# Notebook: a nanobody against a phage head-tail connector protein

The target is the phage gp6-like head-tail connector protein from Ligilactobacillus agilis, possibly one domain of it.

Target sequence: MVTVEDLKNSLRIDNVEDDKLIQTFINSAESYIKSAVGKQADSLENDDRYKVAVIFLAGMYYQKRAETEVKIPYQIRSIIGQLQAEYQ

Starting nanobody: QVQLQESGGGLVQPGGSLRLSCAASGSSVSRSAVGWYRQAPGKQREPVAISASSSITMYAEPVKGRFTISRDNAQNKVYLQMNSLKPEDTAVYYCWLYDYRLSEDSWGQGTQVTVSS

The two are predicted to dock like this:
């Protein structure tokens, strides 16, 4: 399970001001990846590839939160592809 | 401007080991996601090992237990220790860095690893 503290450690955030917003971005990233993977998405919670993808995507949402468009980068798509192949 | 330089590739026999090194400049390894990708001839570039932070790391299934990614924050370097190498590990290996503050990624030029009798 990816936590607010996991994302804060990745981004080197050392305060609590954005904790609620960070949790929202984690939830959005989890929802996106689980939807892309499909039927066995609940089995993802302990997969390290899933955790890395969530951290990347949520971190990207956080850093780009003032922008009108956020594209999913190749690195996230490549990890999602591996998960889709394994968790059919 | 972020620059990545790989080294340590070469020709090795099956069962052998190599350690790849990646020197970064223009960004800090300590506040970045770092990783190694590989591309075999005729195939797409694929992730091998990614360290999203000091505590969250993934490996591709074919390399789990054989490869280890690590960081040296003081030297601003990333490593890939590759043990028990197999012919199917033959590829160009690319260092990758995503700077969380800049929201940019960077790639090295690649280093060839060839595993052959």
């Amino acid at each position: 399970m990816v936590t607010v503290e996991d994302l804060k450690n990745s981004l080197r955030i050392d305060n609590v001001e954005d904790d609620k917003l960070i949790q929202t971005f984690i939830n959005s990233a989890e929802s996106y990846i689980k939807s892309a993977v499909g039927k066995q998405a609940d089995s993802l919670e302990n997969d390290d590839r899933y955790k890395v993808a969530v951290i990347f995507l949520a971190g990207m949402y956080y850093q780009k939160r003032a922008e009108t468009e956020v594209k999913i980068p190749y690195q996230i798509r490549s990890i999602i592809g591996q998960l889709q192949a394994e968790y059919q | 401007q972020v620059q990545l330089q790989e080294s340590g590739g070469g020709l090795v026999q099956p069962g052998g080991s190599l350690r790849l090194s990646c020197a970064a400049s223009g960004s800090s390894v300590s506040r970045s996601a770092v990783g190694w990708y590989r591309q075999a001839p005729g195939k797409q570039r694929e992730p091998v090992a990614i360290s999203a932070s000091s505590s969250i790391t993934m490996y591709a299934e074919p390399v789990k237990g054989r490869f280890t990614i690590s960081r040296d924050n003081a030297q601003n370097k990333v490593y890939l220790q590759m043990n028990s190498l197999k012919p199917e590990d033959t590829a160009v290996y690319y260092c990758w860095l995503y700077d969380y503050r800049l929201s940019e990624d960077s790639w090295g030029q690649g280093t060839q690893v060839t595993v052959s009798s």

Every structure and binding outcome below is a prediction computed from modelled complexes of the two proteins, not a measurement. Residues are numbered sequentially along each chain.

## The CDR2 surface

The first variant carries M58S, in CDR2. In the starting design, M58 lies against the target's D48, R49, V52 and I79. Predicted affinity class for M58S: compromised. The running best stays the starting design. The model does not place S58 with confidence, so its contacts can't be read. A likely reason is that serine is too short and too polar to replace methionine's hydrophobic contact with V52 and I79.

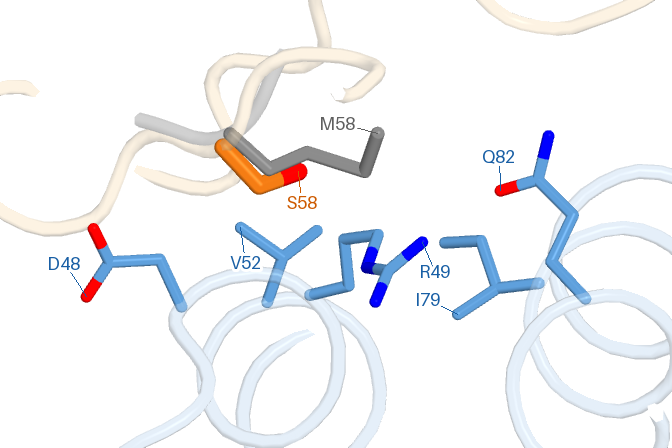
Close-up of M58S, with the old side chain in gray, the new one in orange and the target's D48, R49, V52, I79 and Q82 in blue. Only one of the repeated predictions is pictured each time, with dashes for its possible hydrogen bonds; the text follows the consensus of the predictions, so the two can differ.

The next variant carries A52V, also in CDR2, where A52 touches the target's V52 and I55. Model output for A52V: improved predicted binding to the target. A52V is carried forward. Binder V52 keeps both contacts, and its backbone now hydrogen-bonds to target S10. In CDR3, Y98 gains M60, while Y100 trades S10 and a backbone hydrogen bond to Q63 for packing on G59 and Q63. Valine's larger hydrophobic side chain probably suits the neighbouring V52 and I55 better than alanine's single methyl.

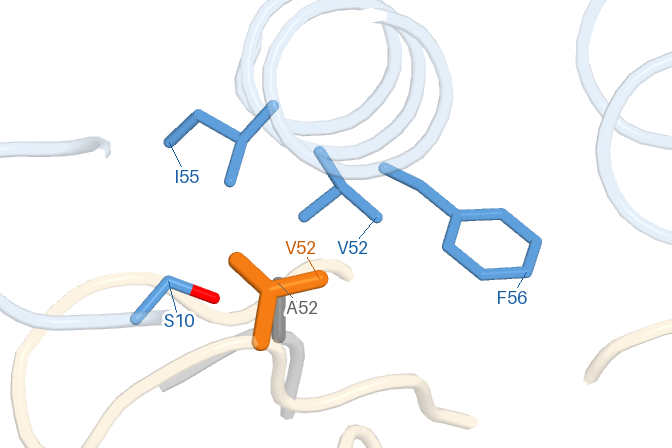
Close-up of A52V beside the target's S10, V52, I55 and F56.

## CDR2 and CDR3 together

This variant pairs M58A with D105H. M58 still covers D48, R49, V52 and I79; D105, in CDR3, hydrogen-bonds to target Q75 in the starting model. With M58A+D105H, binding is predicted to weaken greatly. The running best is unchanged. Neither new side chain is placed reliably. Alanine gives up most of methionine's bulk and histidine removes a negative charge, but this pairing cannot say which matters more.

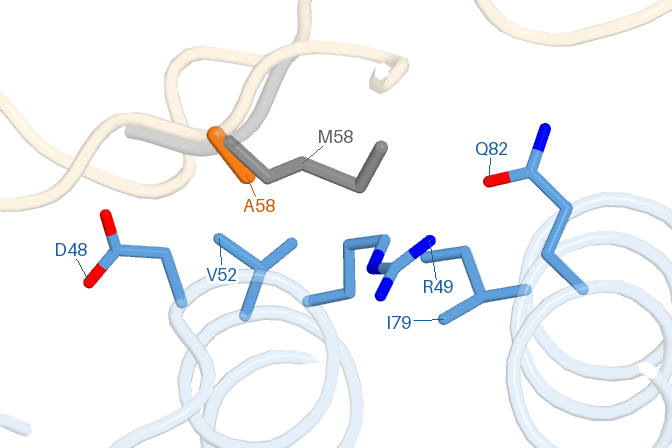
Close-up of M58A, laid onto the earlier design's pose, with the target's D48, R49, V52, I79 and Q82.

T57A+Y100F comes next. T57, in CDR2, makes only light contact with D48 and V52; Y100, in CDR3, packs against L11, F56, G59 and Q63. When T57A+Y100F is applied, predicted contact with the target should strengthen. Both substitutions are carried forward. A57 keeps the same light contacts, and F100 holds L11, F56 and G59 but gives up Q63. Losing the tyrosine hydroxyl may suit the hydrophobic surroundings of L11 and F56, though no variant separates the two changes.

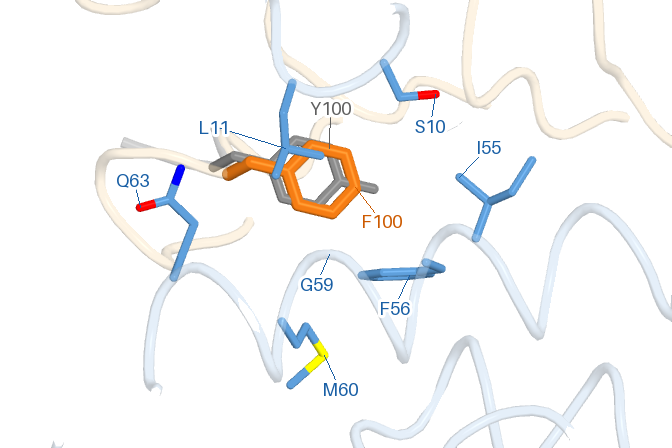
Close-up of Y100F among the target's S10, L11, I55, F56, G59, M60 and Q63.

The following variant joins Y98F to S103R, both in CDR3. Y98 packs on F56 and M60, while S103 only grazes Q63 and K64. Predicted affinity class for Y98F+S103R: compromised. Neither substitution is kept. F98 retains both tyrosine contacts, R103 packs on Q63 and K64 and forms a salt bridge with target E67, and W107 reaches Y74. On contacts alone this looks like a gain, so they do not explain the predicted loss.

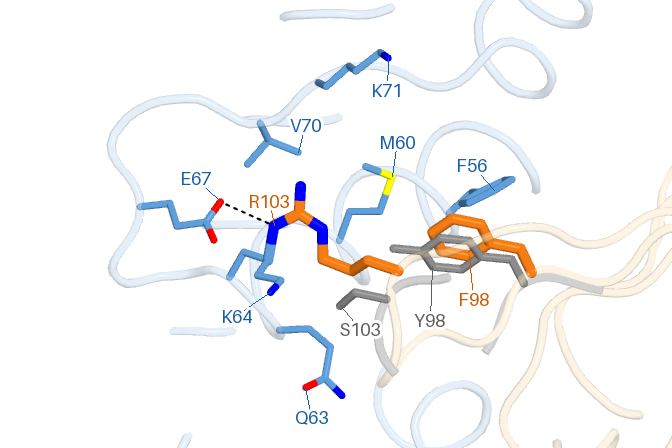
Close-up of Y98F and S103R with the target's F56, M60, Q63, K64, E67, V70 and K71.

Back in CDR2, a variant combines I56V with M58A. In the running best, I56 packs on D6, K51 and I55, and M58 on D48, R49, V52 and I79. Model output for I56V+M58A: predicted binding to the target about unaltered. The running best stands. V56 lets go of D6 and A58 lets go of I79, while Y37 gains a hydrogen bond to S78 and W107 packs on Y74. Both new side chains are still hydrophobic, which may be why the trimming costs little here; the new contacts may also compensate.

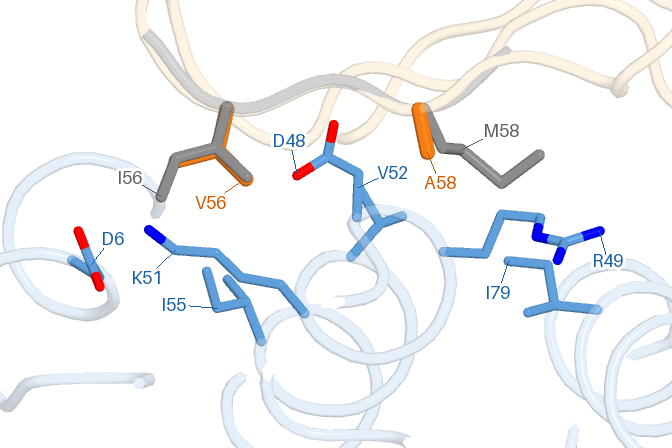
Close-up of M58A and I56V over the target's D6, D48, R49, K51, V52, I55 and I79.

F100T+S103D returns to CDR3. F100 sits against L11, F56 and G59, and S103 makes slight contact with Q63 and K64. With F100T+S103D, binding is predicted to weaken greatly. The running best keeps F100 and S103. T100 touches only Q63, Y98 loses M60, and D103 gains a salt bridge with K64. The small, polar threonine probably cannot replace phenylalanine's hydrophobic contact, and the salt bridge does not make up the difference. The two effects remain unseparated.

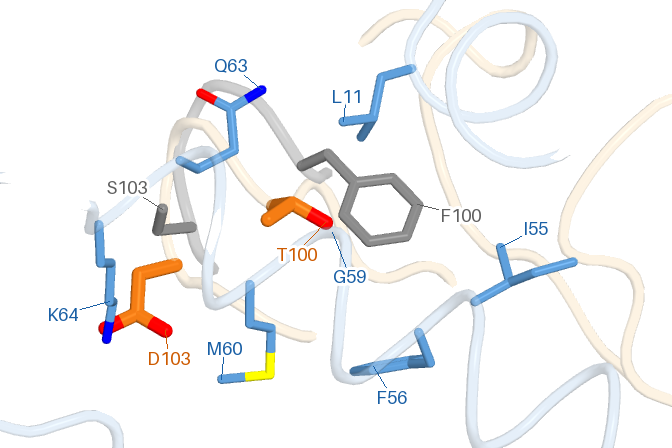
Close-up of F100T and S103D with the target's L11, I55, F56, G59, M60, Q63 and K64.

I56Q is tried alone, at the CDR2 residue that packs on D6, K51 and I55. When I56Q is applied, predicted contact with the target should persist about unchanged. I56 stays in the running best. Q56 still covers K51 and I55 but not D6. A polar side chain of similar length seems tolerable beside the charged K51, so this position does not appear to demand a purely hydrophobic residue.

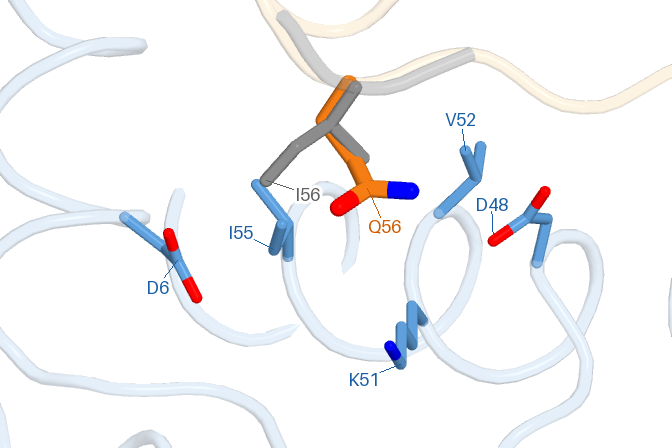
Close-up of I56Q near the target's D6, D48, K51, V52 and I55.

## CDR3 and its neighbours

W96H is also a single substitution. W96, in CDR3, packs on target F56 and Q75. Predicted affinity class for W96H: improved. W96H is carried forward. H96 hydrogen-bonds to Q75 and still packs on it; its contact with F56 goes, but A33 in CDR1 now meets F56, and W107 packs on Y74. The smaller, more polar ring of histidine likely makes a better partner for the polar Q75 than tryptophan did.

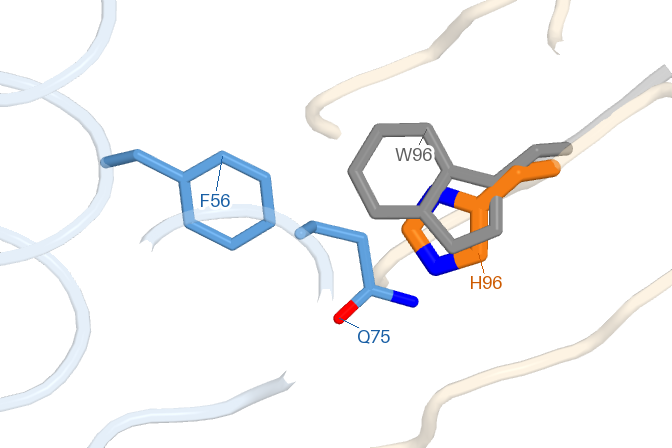
Close-up of W96H with the target's F56 and Q75.

The next variant has I50V in CDR2 and Y98D in CDR3. I50 packs on V52 and I79; Y98 packs on F56 and M60. Model output for I50V+Y98D: greatly impaired predicted binding to the target. Both are dropped. Neither new residue has a trustworthy position in the model. Aspartate puts a negative charge where tyrosine met two hydrophobic residues, a plausible cause, though I50V was changed alongside it.

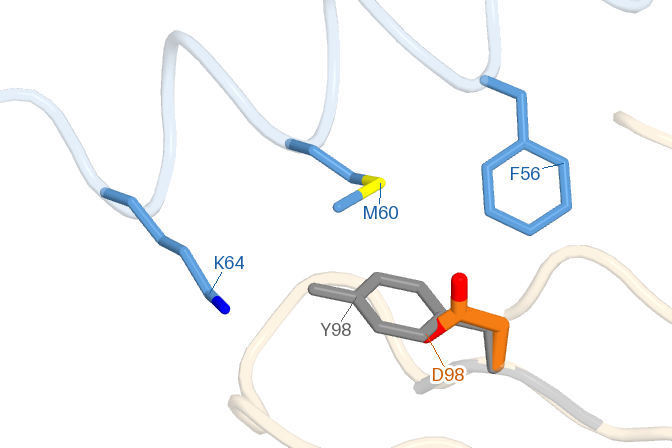
Close-up of Y98D, laid onto the earlier design's pose, with the target's F56, M60 and K64.

Y98F then appears again, this time with S103N. As before, Y98 lies on F56 and M60, and S103 makes light contact with Q63 and K64. With Y98F+S103N, binding is predicted to weaken. The running best is unchanged. F98 keeps both contacts and N103 packs on K64, so the listed contacts again fail to explain the loss. Y98F is common to both losing pairs, which points towards the missing hydroxyl without proving it.

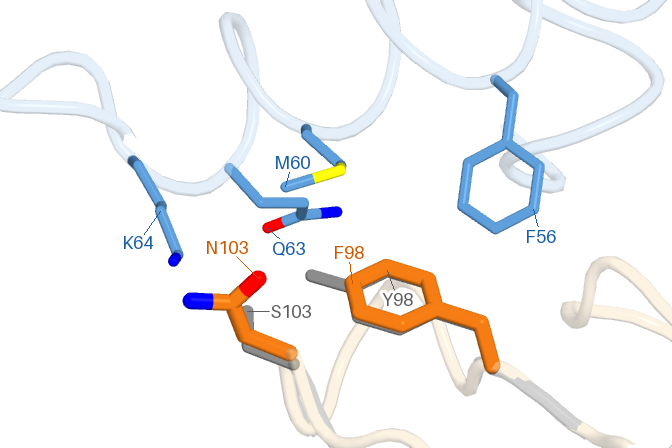
Close-up of Y98F and S103N with the target's F56, M60, Q63 and K64.

D105R tests CDR3 position 105 alone. In the running best, D105 comes only lightly against Q75. When D105R is applied, predicted contact with the target should weaken greatly. D105 stays. R105 cannot be placed with confidence. Exchanging a short negative side chain for a long positive one is a drastic change in both size and charge, and the site probably accommodates it poorly.

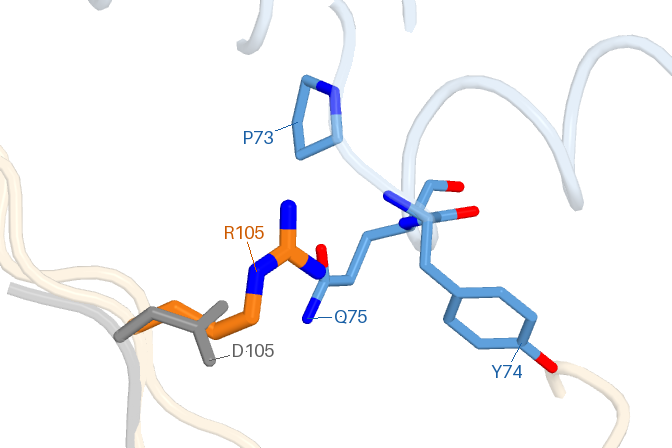
Close-up of D105R, laid onto the earlier design's pose, with the target's P73, Y74 and Q75.

## CDR1 and CDR2

S30E+M58E places a glutamate in each loop. S30, in CDR1, lightly touches S10 and R12; M58 still packs on D48, R49, V52 and I79. Predicted affinity class for S30E+M58E: greatly compromised. Neither is adopted, and neither glutamate is confidently positioned. At 58, a negative charge would replace hydrophobic contact with V52 and I79 and sit near the like-charged D48, a likely problem, although S30E may share the blame.

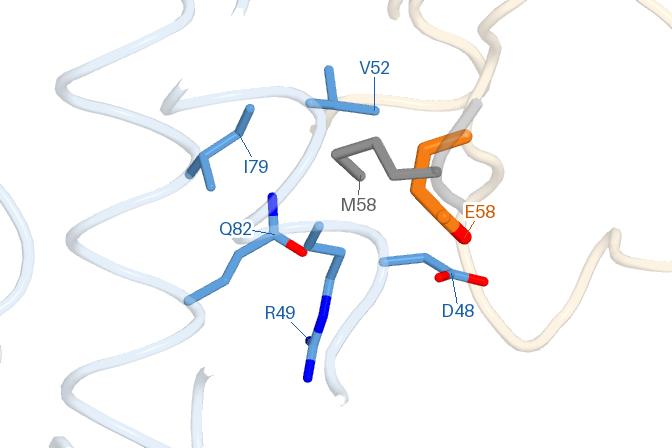
Close-up of M58E with the target's D48, R49, V52, I79 and Q82.

R31K keeps the positive charge in CDR1, where R31 lightly touches S10 and R12. Model output for R31K: impaired predicted binding to the target. R31 is retained. K31 packs on R12, and W107 gains Q75, so the contacts offer no explanation. Charge alone evidently does not make lysine equivalent to arginine in these predictions.

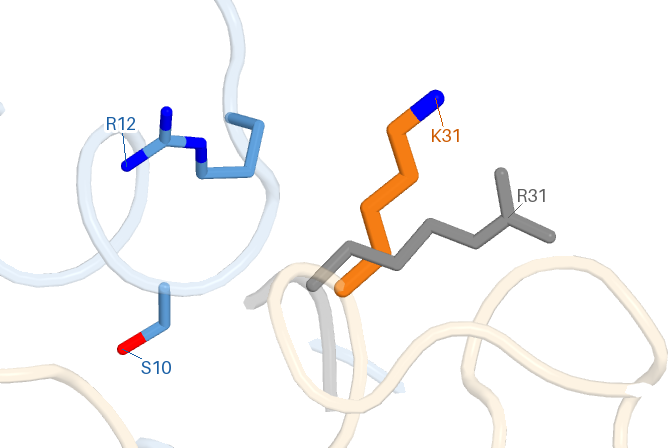
Close-up of R31K with the target's S10 and R12.

S30N+I50V changes one residue in each loop. S30 has its light contact with S10 and R12, and I50 packs on V52 and I79. With S30N+I50V, binding is predicted to improve. Both are carried forward. N30 and V50 keep the contacts of the residues they replace, while P47 gains I79 and W107 gains Q75. Valine is slightly smaller than isoleucine but still hydrophobic, which may let the neighbouring contacts settle; the share owed to S30N is unknown.

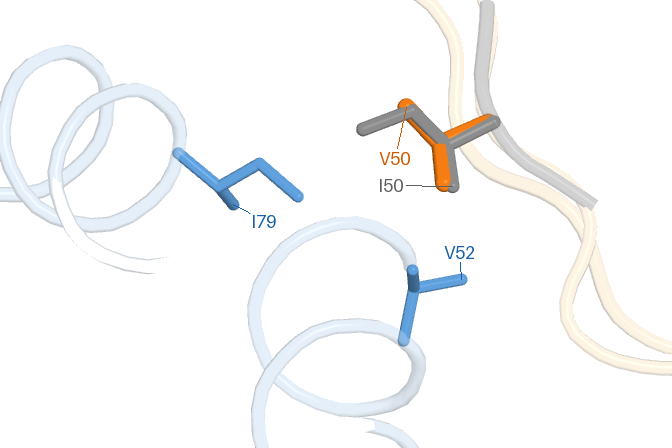
Close-up of I50V with the target's V52 and I79.

## CDR2 and CDR3 again

S55Q+Y98N follows. S55, in CDR2, has no steady contact with the target; Y98 packs on F56 and M60. When S55Q+Y98N is applied, predicted contact with the target should strengthen. Both are carried forward. Q55 just reaches N9. N98 keeps F56, gives up M60 and hydrogen-bonds to Q63, while the backbones of D99 and L102 also hydrogen-bond to Q63. V50 gains F56; Y37 and W107 both lose Y74. Asparagine's uncharged polar side chain probably suits Q63, though the pair was not split.

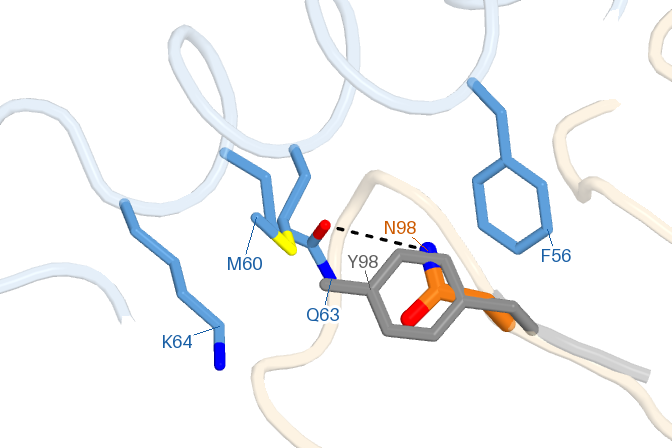
Close-up of Y98N with the target's F56, M60, Q63 and K64.

S53H+R101D is the next variant. S53, in CDR2, brushes N9 and S10; the side chain of R101, in CDR3, hydrogen-bonds to the backbone of L11 and R12. Predicted affinity class for S53H+R101D: greatly compromised. The running best keeps S53 and R101. H53 packs on N9 and S10, but D101 loses both backbone partners and only skims Q63. R31 also loses R12, and L102 its backbone bond to Q63, while F100 gains one there and Y37 and W107 regain Y74. The lost arginine hydrogen bonds are the likelier cause, with S53H not excluded.

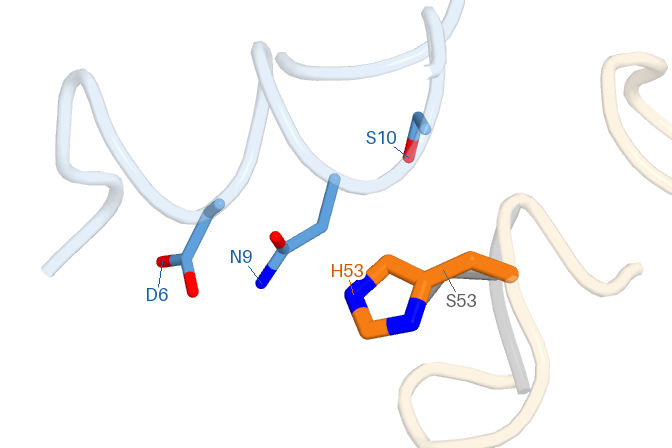
Close-up of S53H with the target's D6, N9 and S10.

## The overall best

The best design is the variant reached with S55Q+Y98N. It carries S30N, I50V, A52V, S55Q, T57A, W96H, Y98N and Y100F, and is predicted to bind far better than the starting design, through a confidently modelled interface.

Final nanobody: QVQLQESGGGLVQPGGSLRLSCAASGSSVNRSAVGWYRQAPGKQREPVAVSVSSQIAMYAEPVKGRFTISRDNAQNKVYLQMNSLKPEDTAVYYCHLNDFRLSEDSWGQGTQVTVSS

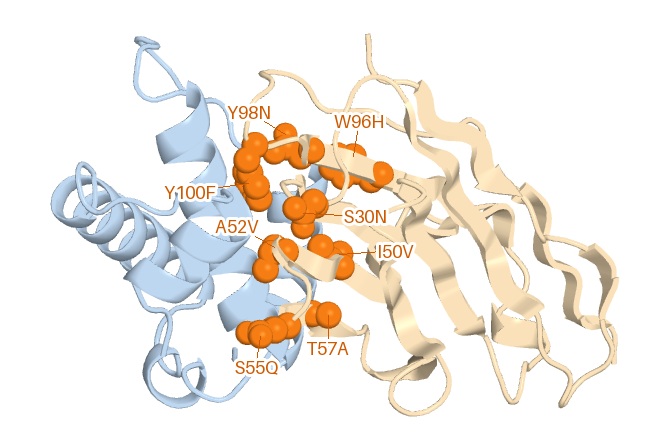
The whole final complex, with the target in pale blue, the binder in pale orange and the side chains that differ from the start as orange spheres.

## What this target asks of a binder

The predictions favor a hydrophobic CDR2 face against the target's V52, I55 and I79. Valine at 52 has the clearest support, having been tested alone. Valine at 50 is compatible with strong predicted binding. Methionine at 58 is the safest choice: serine alone is predicted to weaken binding, and glutamate appears only in a pair that fares far worse. Alanine there is ambiguous, since its outcome differs between pairings. Position 56 is more forgiving, accepting glutamine.

In CDR3, the predictions favor an aromatic, hydrophobic residue at 100 to meet L11, F56 and G59, with phenylalanine in the best design. Histidine at 96 suits Q75. At 98, an uncharged polar group able to reach Q63 while staying against F56 looks best; aspartate and phenylalanine appear only in losing pairs. Arginine at 101 is worth keeping for its hydrogen bonds to the backbone of L11 and R12, and aspartate at 105 is much preferred to arginine. In CDR1, arginine at 31 is favored over lysine, for reasons the contacts do not reveal.

What to avoid is new charge set against the hydrophobic patches, and small polar residues where bulk fills them. Added contacts are also no guarantee: changes at 103 gained packing or salt bridges, yet every pair containing one is predicted to bind worse.